# Recognizing an exposed strand on an invasion associated locus B protein

An exposed β-strand poses a problem of geometry and solvation. Its polar backbone can hydrogen-bond to water, so a partner must offer well-aligned replacements while fitting its side chains to the surrounding surface. Here the strand, flanked by loops and a helix, belonged to an invasion associated locus B family protein from an unclassified Devosia, and the partner was a 79-residue minibinder.

Target sequence: MLGGLLLLALVTGPVSAQDAPVAAEPLQIGPANDSPQPWAINCSNEVGRDTIVCTMTQALVARDSNQRIIAATIYRPSPDAAALLRINLPHGILLQQGVDVSIDAGAPTRVPITIADQNGSYATLELTADLLVALQGGGLVTFGVKAANGEAVGFQLSLKGFTSAFAKL

Starting binder: MNEPARRLLRELAARGYRAALREYPEDGRARLAVEGDPELVALFVDTDGRADEEALFERFLENFDEFKGEPWVEVPPEE

This is the structural model for those sequences.
């Protein structure tokens, strides 16, 4: 009763090998609140001062857990300076590749990730005149990164209300 | 823009209060929070009746995307 040691391999032909290109598919995540407006303006003063500083923000959360995934903050570092976009990204991404920023189907701009803390990783992009025109005329901005496992991941923010919020910033 | 809320923020700041405003530009909705005045806090707070104003205010300033559970006062817009 020996000799059942023959193998059985022979058959396979799975078809699921037709993979997408390396380009990321955007993740579908929602705003941090139920507001119909993606951009909020936040203003405050420093303790003991009457100088008011404002920022313009949008954040996305995982719909199942309400955990923050990404945040974008726009601010001016001084009254005469160009506005900056600060991008807060989650931990567990490949930092060396930076973050690719694109508006709609436009060509991406690669932005370095320069700081990390307990809340994630950060990249900062100067909002040039050309970039502002694209943001004000666009529908979506996409932040493309690679996860630690090498998988391409995209996060999308709505540009609805961007022009109105930026004008009040 | 919610001009009443921005005017209140400026007045509070000028009087030495620490205050924060969150505004939604397209419909003019705004929320205002004030640190350090118990009467103003009693006016603004009570989703849970025990909000720690200083911690909530600092949490807001450190996390611009946090909107829920804060002791904020809705300020009606002007048309």
């Amino acid at each position: 009763m020996l000799g059942g040691l023959l193998l059985l391999a022979l058959v396979t032909g799975p078809v699921s090998a037709q993979d997408a290109p390396v380009a990321a598919e955007p993740l579908q995540i929602g705003p941090a609140n139920d507001s119909p407006q993606p951009w909020a303006i936040n203003c405050s003063n420093e303790v003991g001062r009457d100088t008011i500083v404002c920022t313009m923000t949008q954040a996305l959360v995982a719909r199942d857990s309400n955990q923050r995934i990404i945040a974008a903050t726009i601010y001016r570092p001084s009254p005469d300076a160009a506005a900056l976009l600060r991008i807060n990204l989650p931990h567990g991404i490949l930092l060396q590749q930076g973050v690719d920023v694109s508006i709609d189907a436009g060509a991406p701009t690669r932005v370095p990730i320069t700081i990390a803390d307990q809340n994630g990783s950060y990249a900062t992009l100067e909002l040039t005149a050309d970039l502002l025109v694209a943001l004000q005329g666009g529908g979506l901005v996409t932040f493309g990164v690679k996860a630690a496992n090498g998988e391409a991941v995209g996060f999308q923010l709505s540009l609805k209300g961007f022009t109105s919020a930026f004008a009040k910033l | 823009m919610n001009e009443p809320a921005r005017r209140l923020l400026r007045e509070l700041a000028a009087r030495g209060y620490r205050a924060a405003l969150r505004e939604y530009p397209e419909d003019g909705r705004a929320r205002l929070a004030v640190e350090g005045d118990p009467e103003l806090v009693a006016l603004f707070v009570d989703t849970d009746g025990r909000a720690d104003e200083e911690a909530l205010f600092e949490r807001f300033l450190e996390n611009f995307d946090e909107f829920k559970g804060e002791p904020w006062v809705e300020v009606p817009p002007e048309e």

All structures were computed, and every outcome came from comparing predictions rather than from measurement.

At the start, the binder's first strand paired with target Ile41 and Cys43, while its first helix lay against target Cys43, Asn45, Asp50 and Ile52. Each mutant was made from the running best, initially this design, and compared with it. All substitutions were in the binder.

## Leu9Glu, Glu23Phe and Phe64His

Leu9, in the first helix, rested on target Cys43 and Ile52, and strand residue Glu23 paired its backbone with target Ile41. Phe64, in the second helix, had no lasting contact. Given these substitutions, the model expected greatly diminished binding. It found no reliable binding arrangement. Placing a carboxylate against nonpolar groups was a plausible cause, although the three effects were inseparable.

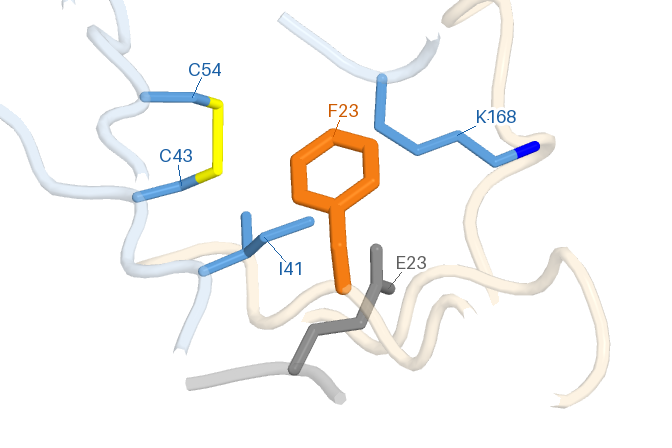
Glu23Phe is shown near target Ile41, Cys43, Cys54 and Lys168, with the old side chain gray, the new one orange and target residues blue. Here and below, any dashes link polar atoms that lie close in one sampled model; a bond that most other predictions lack is treated as absent in the text.

## Arg22Ser, Ala33Met and Pro71Asp

Arg22, on the pairing strand, touched target Ala40 and hydrogen-bonded to target Asn42. Neither second-strand Ala33 nor loop residue Pro71 made steady contact. In the calculations, the combination appeared to boost binding, and it became the running best.

Ser22 kept the bond to target Asn42, while the other two positions stayed off the interface. The binder shifted: its Met1 met target Cys43, its Leu9 backbone bonded to target Asn45, and its Arg10 formed a salt bridge with target Asp50. This reseating may have supplied the gain, but no single substitution could be credited.

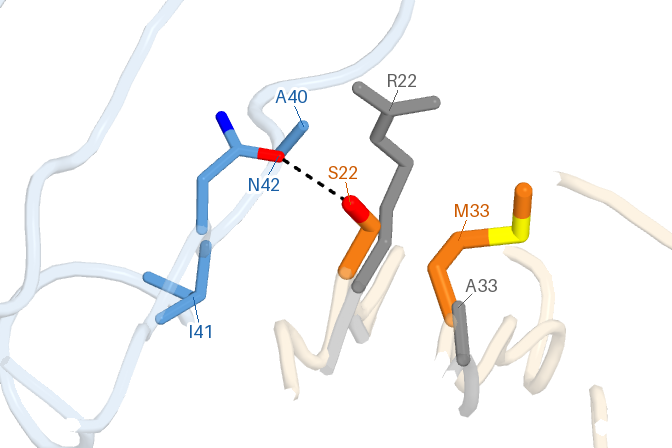
Arg22Ser and Ala33Met are shown with target Ala40, Ile41 and Asn42.

## Leu9Ala, Ala13Arg and Glu26Asp

In the helix, Leu9 covered target Cys43 and Ile52, and Ala13 met target Asn45. Loop residue Glu26 grazed target Pro38, Lys160 and Gly161. What these substitutions did was sharply reduce predicted binding. The complex became uncertain, perhaps because alanine removed nonpolar packing or arginine crowded the target.

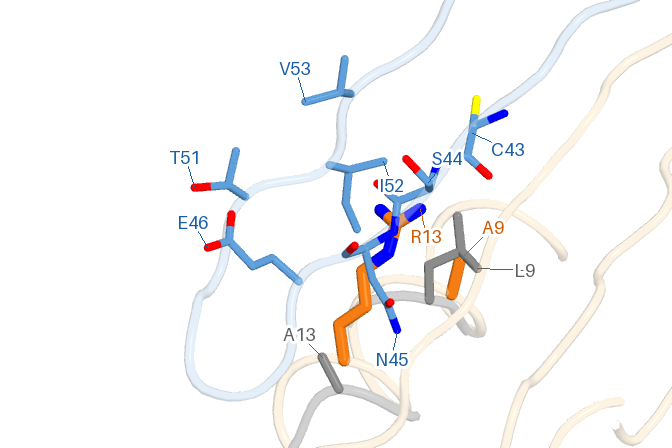
Leu9Ala and Ala13Arg are overlaid on the earlier pose near target Cys43, Asn45 and Ile52.

## Arg6Phe

Helix residue Arg6 leaned on target Ile52. The Arg6Phe mutant showed poorer predicted binding. No dependable contacts emerged, and a rigid ring may have been a poor replacement for a flexible chain with a polar tip.

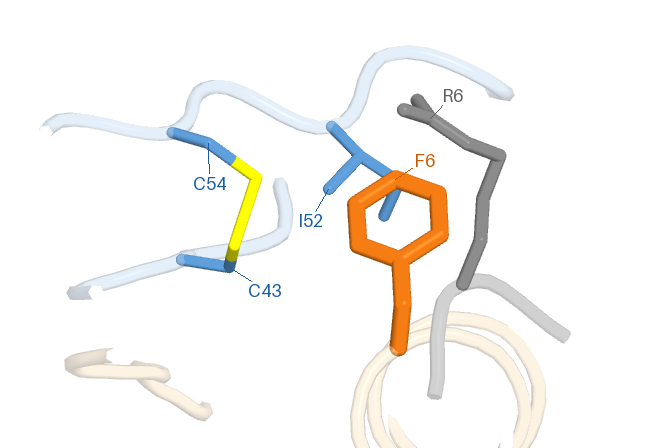
Arg6Phe is overlaid on the earlier pose beside target Cys43, Ile52 and Cys54.

## Ala19Leu

Ala19, at the start of the pairing strand, held target Asn45 through backbone hydrogen bonds. Given Ala19Leu, the model expected much weaker binding. It could not place the binder reliably. Leucine offered the same backbone groups, so its bulk probably obstructed their approach.

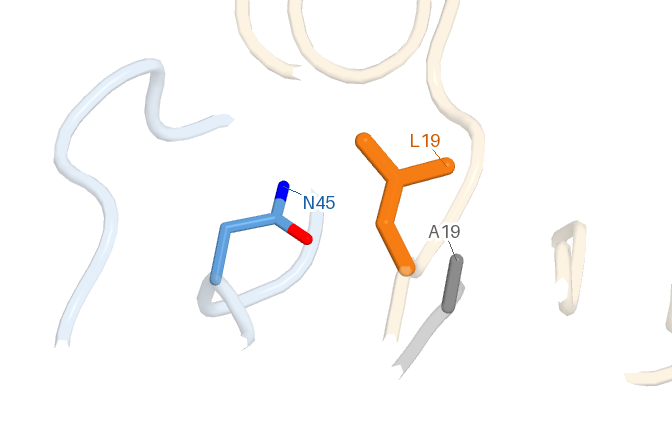
Ala19Leu is shown beside target Asn45.

## Ser22Asp

Strand residue Ser22 hydrogen-bonded to target Asn42. As modelled, Ser22Asp appeared to compromise binding severely. The interface was left undefined. A negative charge held close to the backbone, or aspartate's low preference for strands, may have disturbed the pairing.

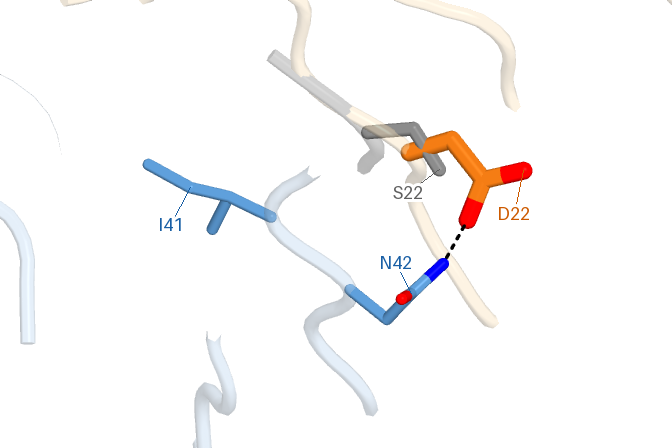
Ser22Asp is shown with target Ile41 and Asn42.

## Leu9Val

Leu9 reached from the helix to target Cys43 and Ile52, and its backbone bonded to target Asn45. The effect of Leu9Val was a large fall in predicted binding. No convincing complex remained. Nonpolar character alone seemed insufficient, since valine has less reach than leucine and is less suited to a helix.

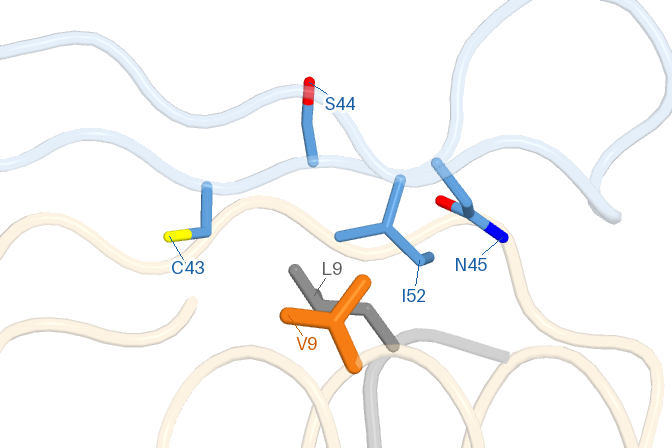
Leu9Val is shown among target Cys43, Ser44, Asn45 and Ile52.

## Tyr17Phe

Tyr17, in the loop between helix and strand, bonded through its backbone to target Asn45. The Tyr17Phe mutant showed essentially unchanged predicted binding and was not carried forward. Phe17 kept that bond despite some contact changes elsewhere, suggesting that the hydroxyl was dispensable.

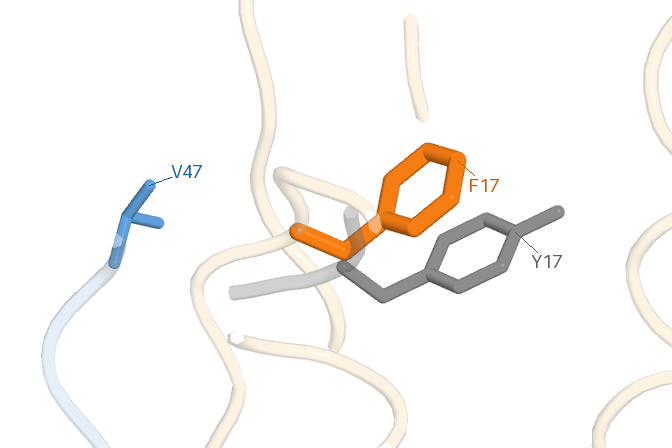
Tyr17Phe is shown near target Val47.

## Arg18Pro, Ser22Glu and Leu43Val

Loop residue Arg18 brushed target Asn45 and Val47, and Ser22 bonded to target Asn42. The binder's Leu43, in its third strand, had no steady contact. Given all three substitutions, the model expected roughly unaltered binding, and the running best stood.

Pro18 settled against target Val47, while Glu22 only skimmed the target strand. Binder Arg6 gained a bond to the backbone of target Lys168, but binder Arg10 lost its salt bridge, so gains and losses may have cancelled. The tolerance of glutamate here suggested that charge alone did not explain the aspartate result.

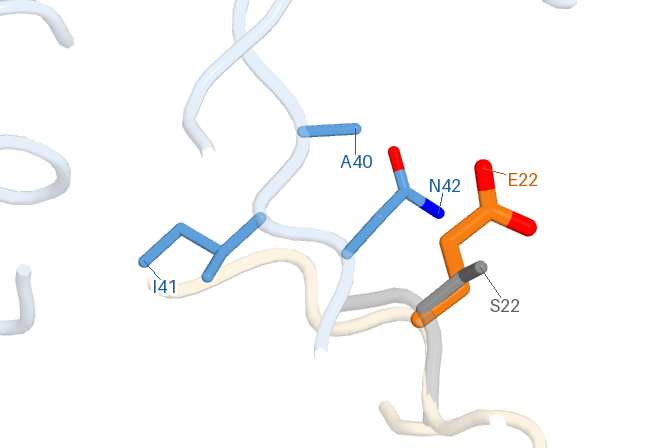
Ser22Glu is shown opposite target Ala40, Ile41 and Asn42.

## Arg10Lys and Ala13Val

In the helix, Arg10 touched target Ile52 and formed a salt bridge with target Asp50, while Ala13 met target Asn45. In the calculations, the pair appeared to compromise binding. Lys10 lost the bridge and scarcely reached target Ile52, whereas Val13 contacted target Asn45, Asp50 and Ile52. The binder shifted, and its Leu9 lost the bond to target Asn45. Valine's bulk or lysine's shorter reach could have been responsible.

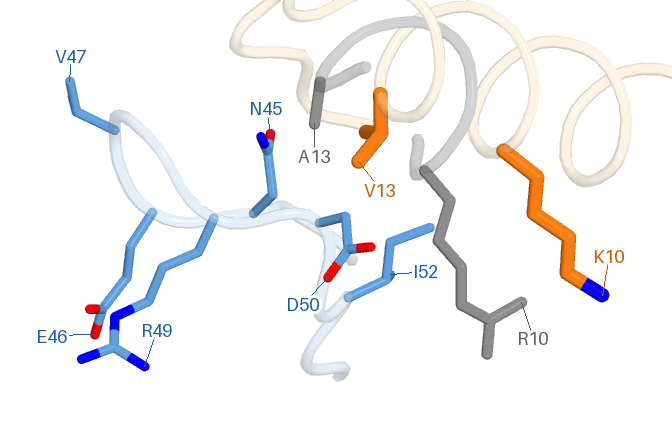
Ala13Val and Arg10Lys are shown near target Asn45, Asp50 and Ile52.

## Ala19Tyr

Ala19 carried only a methyl group where its backbone bonded to target Asn45. What Ala19Tyr did was greatly reduce predicted binding. The model settled on no clear arrangement, consistent with an aromatic ring keeping the strands apart.

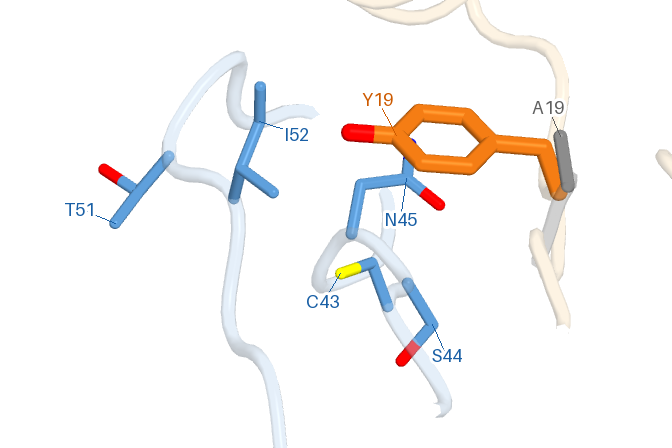
Ala19Tyr is shown with target Cys43, Ser44, Asn45, Thr51 and Ile52.

## Ala19Thr

Threonine placed a modest, polar side chain at the same strand position, where Ala19 bonded to target Asn45. The Ala19Thr mutant showed far poorer predicted binding. Its placement was also unreliable. Leucine, tyrosine and threonine differ chemically but are all larger than alanine, making limited space the simplest inference.

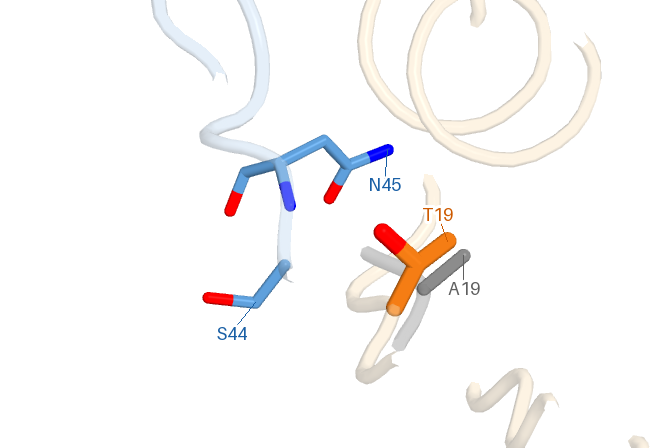
Ala19Thr is overlaid on the earlier pose beside target Ser44 and Asn45.

## Met1Trp, Arg6Tyr and Leu21Pro

The binder's terminal Met1 touched target Cys43, Ile52 and Cys54 and bonded to the backbone of target Lys168. Helix residue Arg6 met target Ile52, and strand residue Leu21 paired with target Cys43. Given these substitutions, the model expected severely diminished binding. No credible interface emerged. Proline lacks the amide hydrogen used in strand pairing, although either new aromatic ring might also have interfered.

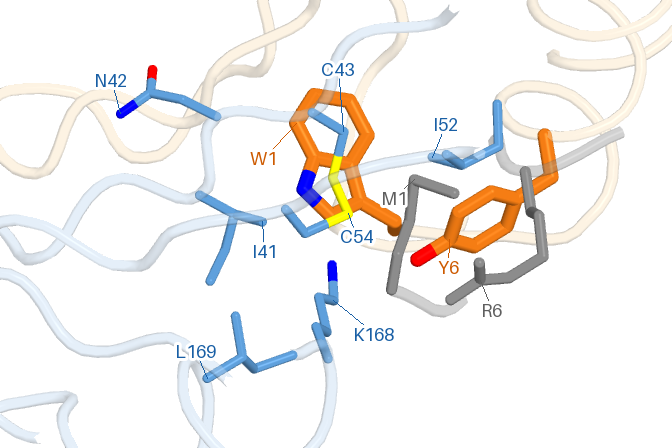
Met1Trp and Arg6Tyr are overlaid on the earlier pose near target Cys43, Ile52, Cys54 and Lys168.

## Arg10Tyr and Ala20Arg

Helix residue Arg10 engaged target Asp50 and Ile52, and strand residue Ala20 sat against target Ser44. As computed, these substitutions appeared to weaken binding greatly. The new contacts could not be established. Tyrosine could not preserve the salt bridge, and arginine may have crowded the strand.

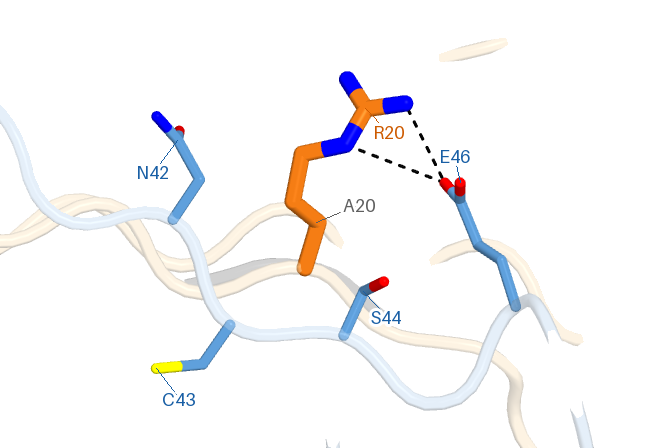
Ala20Arg is shown with target Asn42, Cys43, Ser44 and Glu46.

## Leu12Pro, Tyr17Phe and Glu26Arg

Helix residue Leu12 lightly touched target Asn45, to which the binder's Tyr17 backbone bonded. Loop residue Glu26 skimmed target Pro38, Lys160 and Gly161. The joint effect was a steep drop in predicted binding. The binder had no well-defined position. Because Tyr17Phe alone had been neutral, helix disruption by proline seemed likely, though Glu26Arg could have contributed.

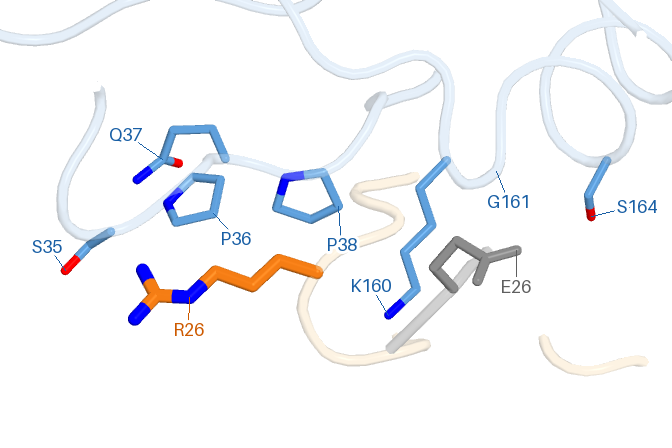
Glu26Arg is overlaid on the earlier pose near target Gln37, Pro38, Lys160 and Gly161.

## Ala13Ser

Ala13 presented its methyl group from the helix to target Asn45. The Ala13Ser mutant showed much better predicted binding and became the running best.

Ser13 retained that contact and added hydrogen bonds to the backbone of target Glu46, Gly48 and Arg49. Elsewhere, binder Glu23 gained a salt bridge with target Lys168. A small hydroxyl probably suited this target loop because it could satisfy polar backbone groups with little added bulk. The larger valine and arginine had fared poorly here, although neither was tested alone.

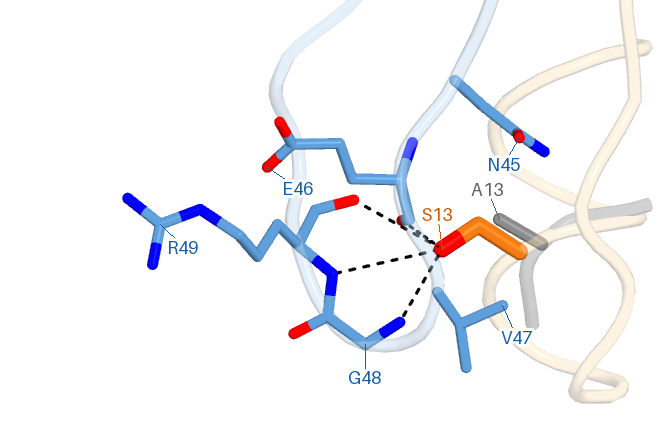
Ala13Ser is shown with target Asn45, Glu46, Val47, Gly48 and Arg49.

## Leu21Ser and Glu26Arg

Strand residue Leu21 paired with target Cys43, and loop residue Glu26 now rested on target Ser35 and Pro36. Given both substitutions, the model expected far weaker binding. Ser21 kept the backbone pairing, while Arg26 only grazed target Ser35. These modest contact changes did not explain so large a loss.

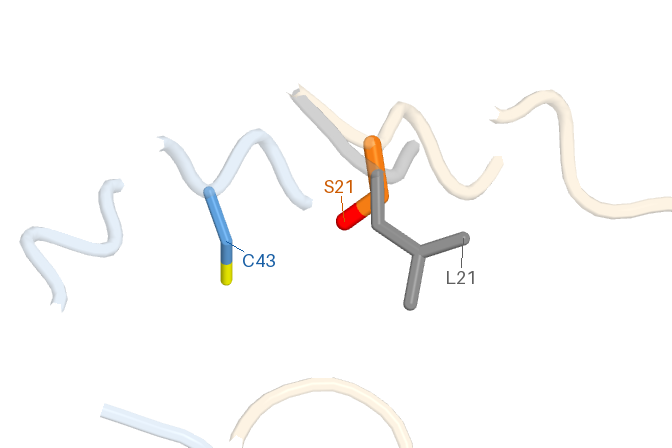
Leu21Ser is shown opposite target Cys43.

## Ser22Arg and Gly28Tyr

Strand residue Ser22 bonded to target Asn42, while loop residue Gly28 had no lasting contact. In the calculations, the pair appeared to boost binding, and both were kept.

The restored Arg22 preserved the hydrogen bond and lay across target Ala40 and Asn42, whereas Tyr28 made no steady contact. Binder Asn2 gained a backbone bond with target Lys168, and binder Tyr24 engaged target Asp34 and Ser35. Arginine's broader packing may have helped, but its effect was not isolated, and its earlier removal had also accompanied a gain.

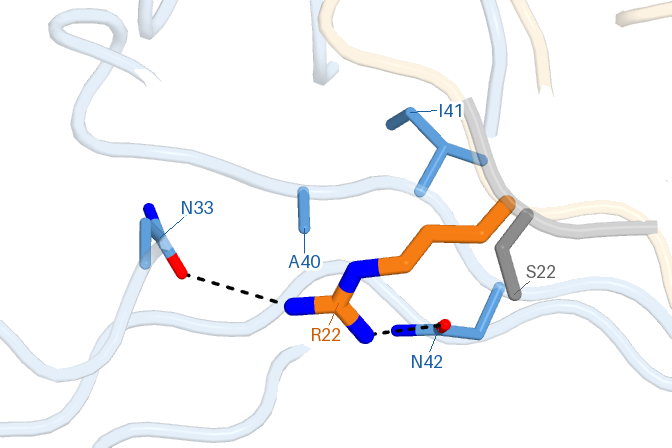
Ser22Arg is shown with target Asn33, Ala40, Ile41 and Asn42.

## The resulting design and the preferences of the site

The last mutant was the best overall, with a confidently modelled interface and far better predicted binding than the start. It carried Ala13Ser, Gly28Tyr, Ala33Met and Pro71Asp.

Final binder: MNEPARRLLRELSARGYRAALREYPEDYRARLMVEGDPELVALFVDTDGRADEEALFERFLENFDEFKGEDWVEVPPEE

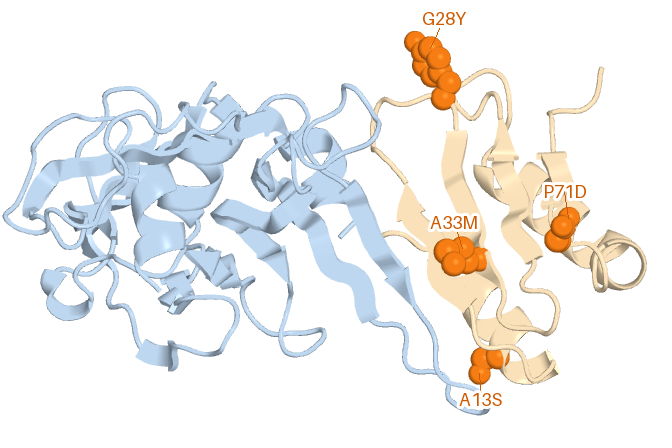
The whole final complex is shown with the target pale blue, the binder pale orange and side chains that differ from the start as orange spheres.

The predictions favored a binder strand whose positions 19, 21 and 23 paired with the backbone of target Asn45, Cys43 and Ile41, respectively. Single substitutions gave the clearest side-chain preferences: a small alanine at 19, leucine at 9 to reach target Cys43 and Ile52, and serine at 13 to hydrogen-bond into the target loop. Arginine was also preferred to phenylalanine at 6.

With less certainty, they favored arginine at binder position 10 near target Asp50, alanine at 20, leucine at 21, and serine or arginine at 22 to bond with target Asn42. In the final model, binder Tyr24 and Pro25 extended the packing, and binder Glu23 and Glu53 complemented the charge of target Lys168.

The predictions disfavored larger residues at binder position 19, valine at 9 and aspartate at 22. Combined substitutions also cautioned against alanine or glutamate at 9, bulk at 13, arginine at 26, and proline within the contacting helix or pairing strand.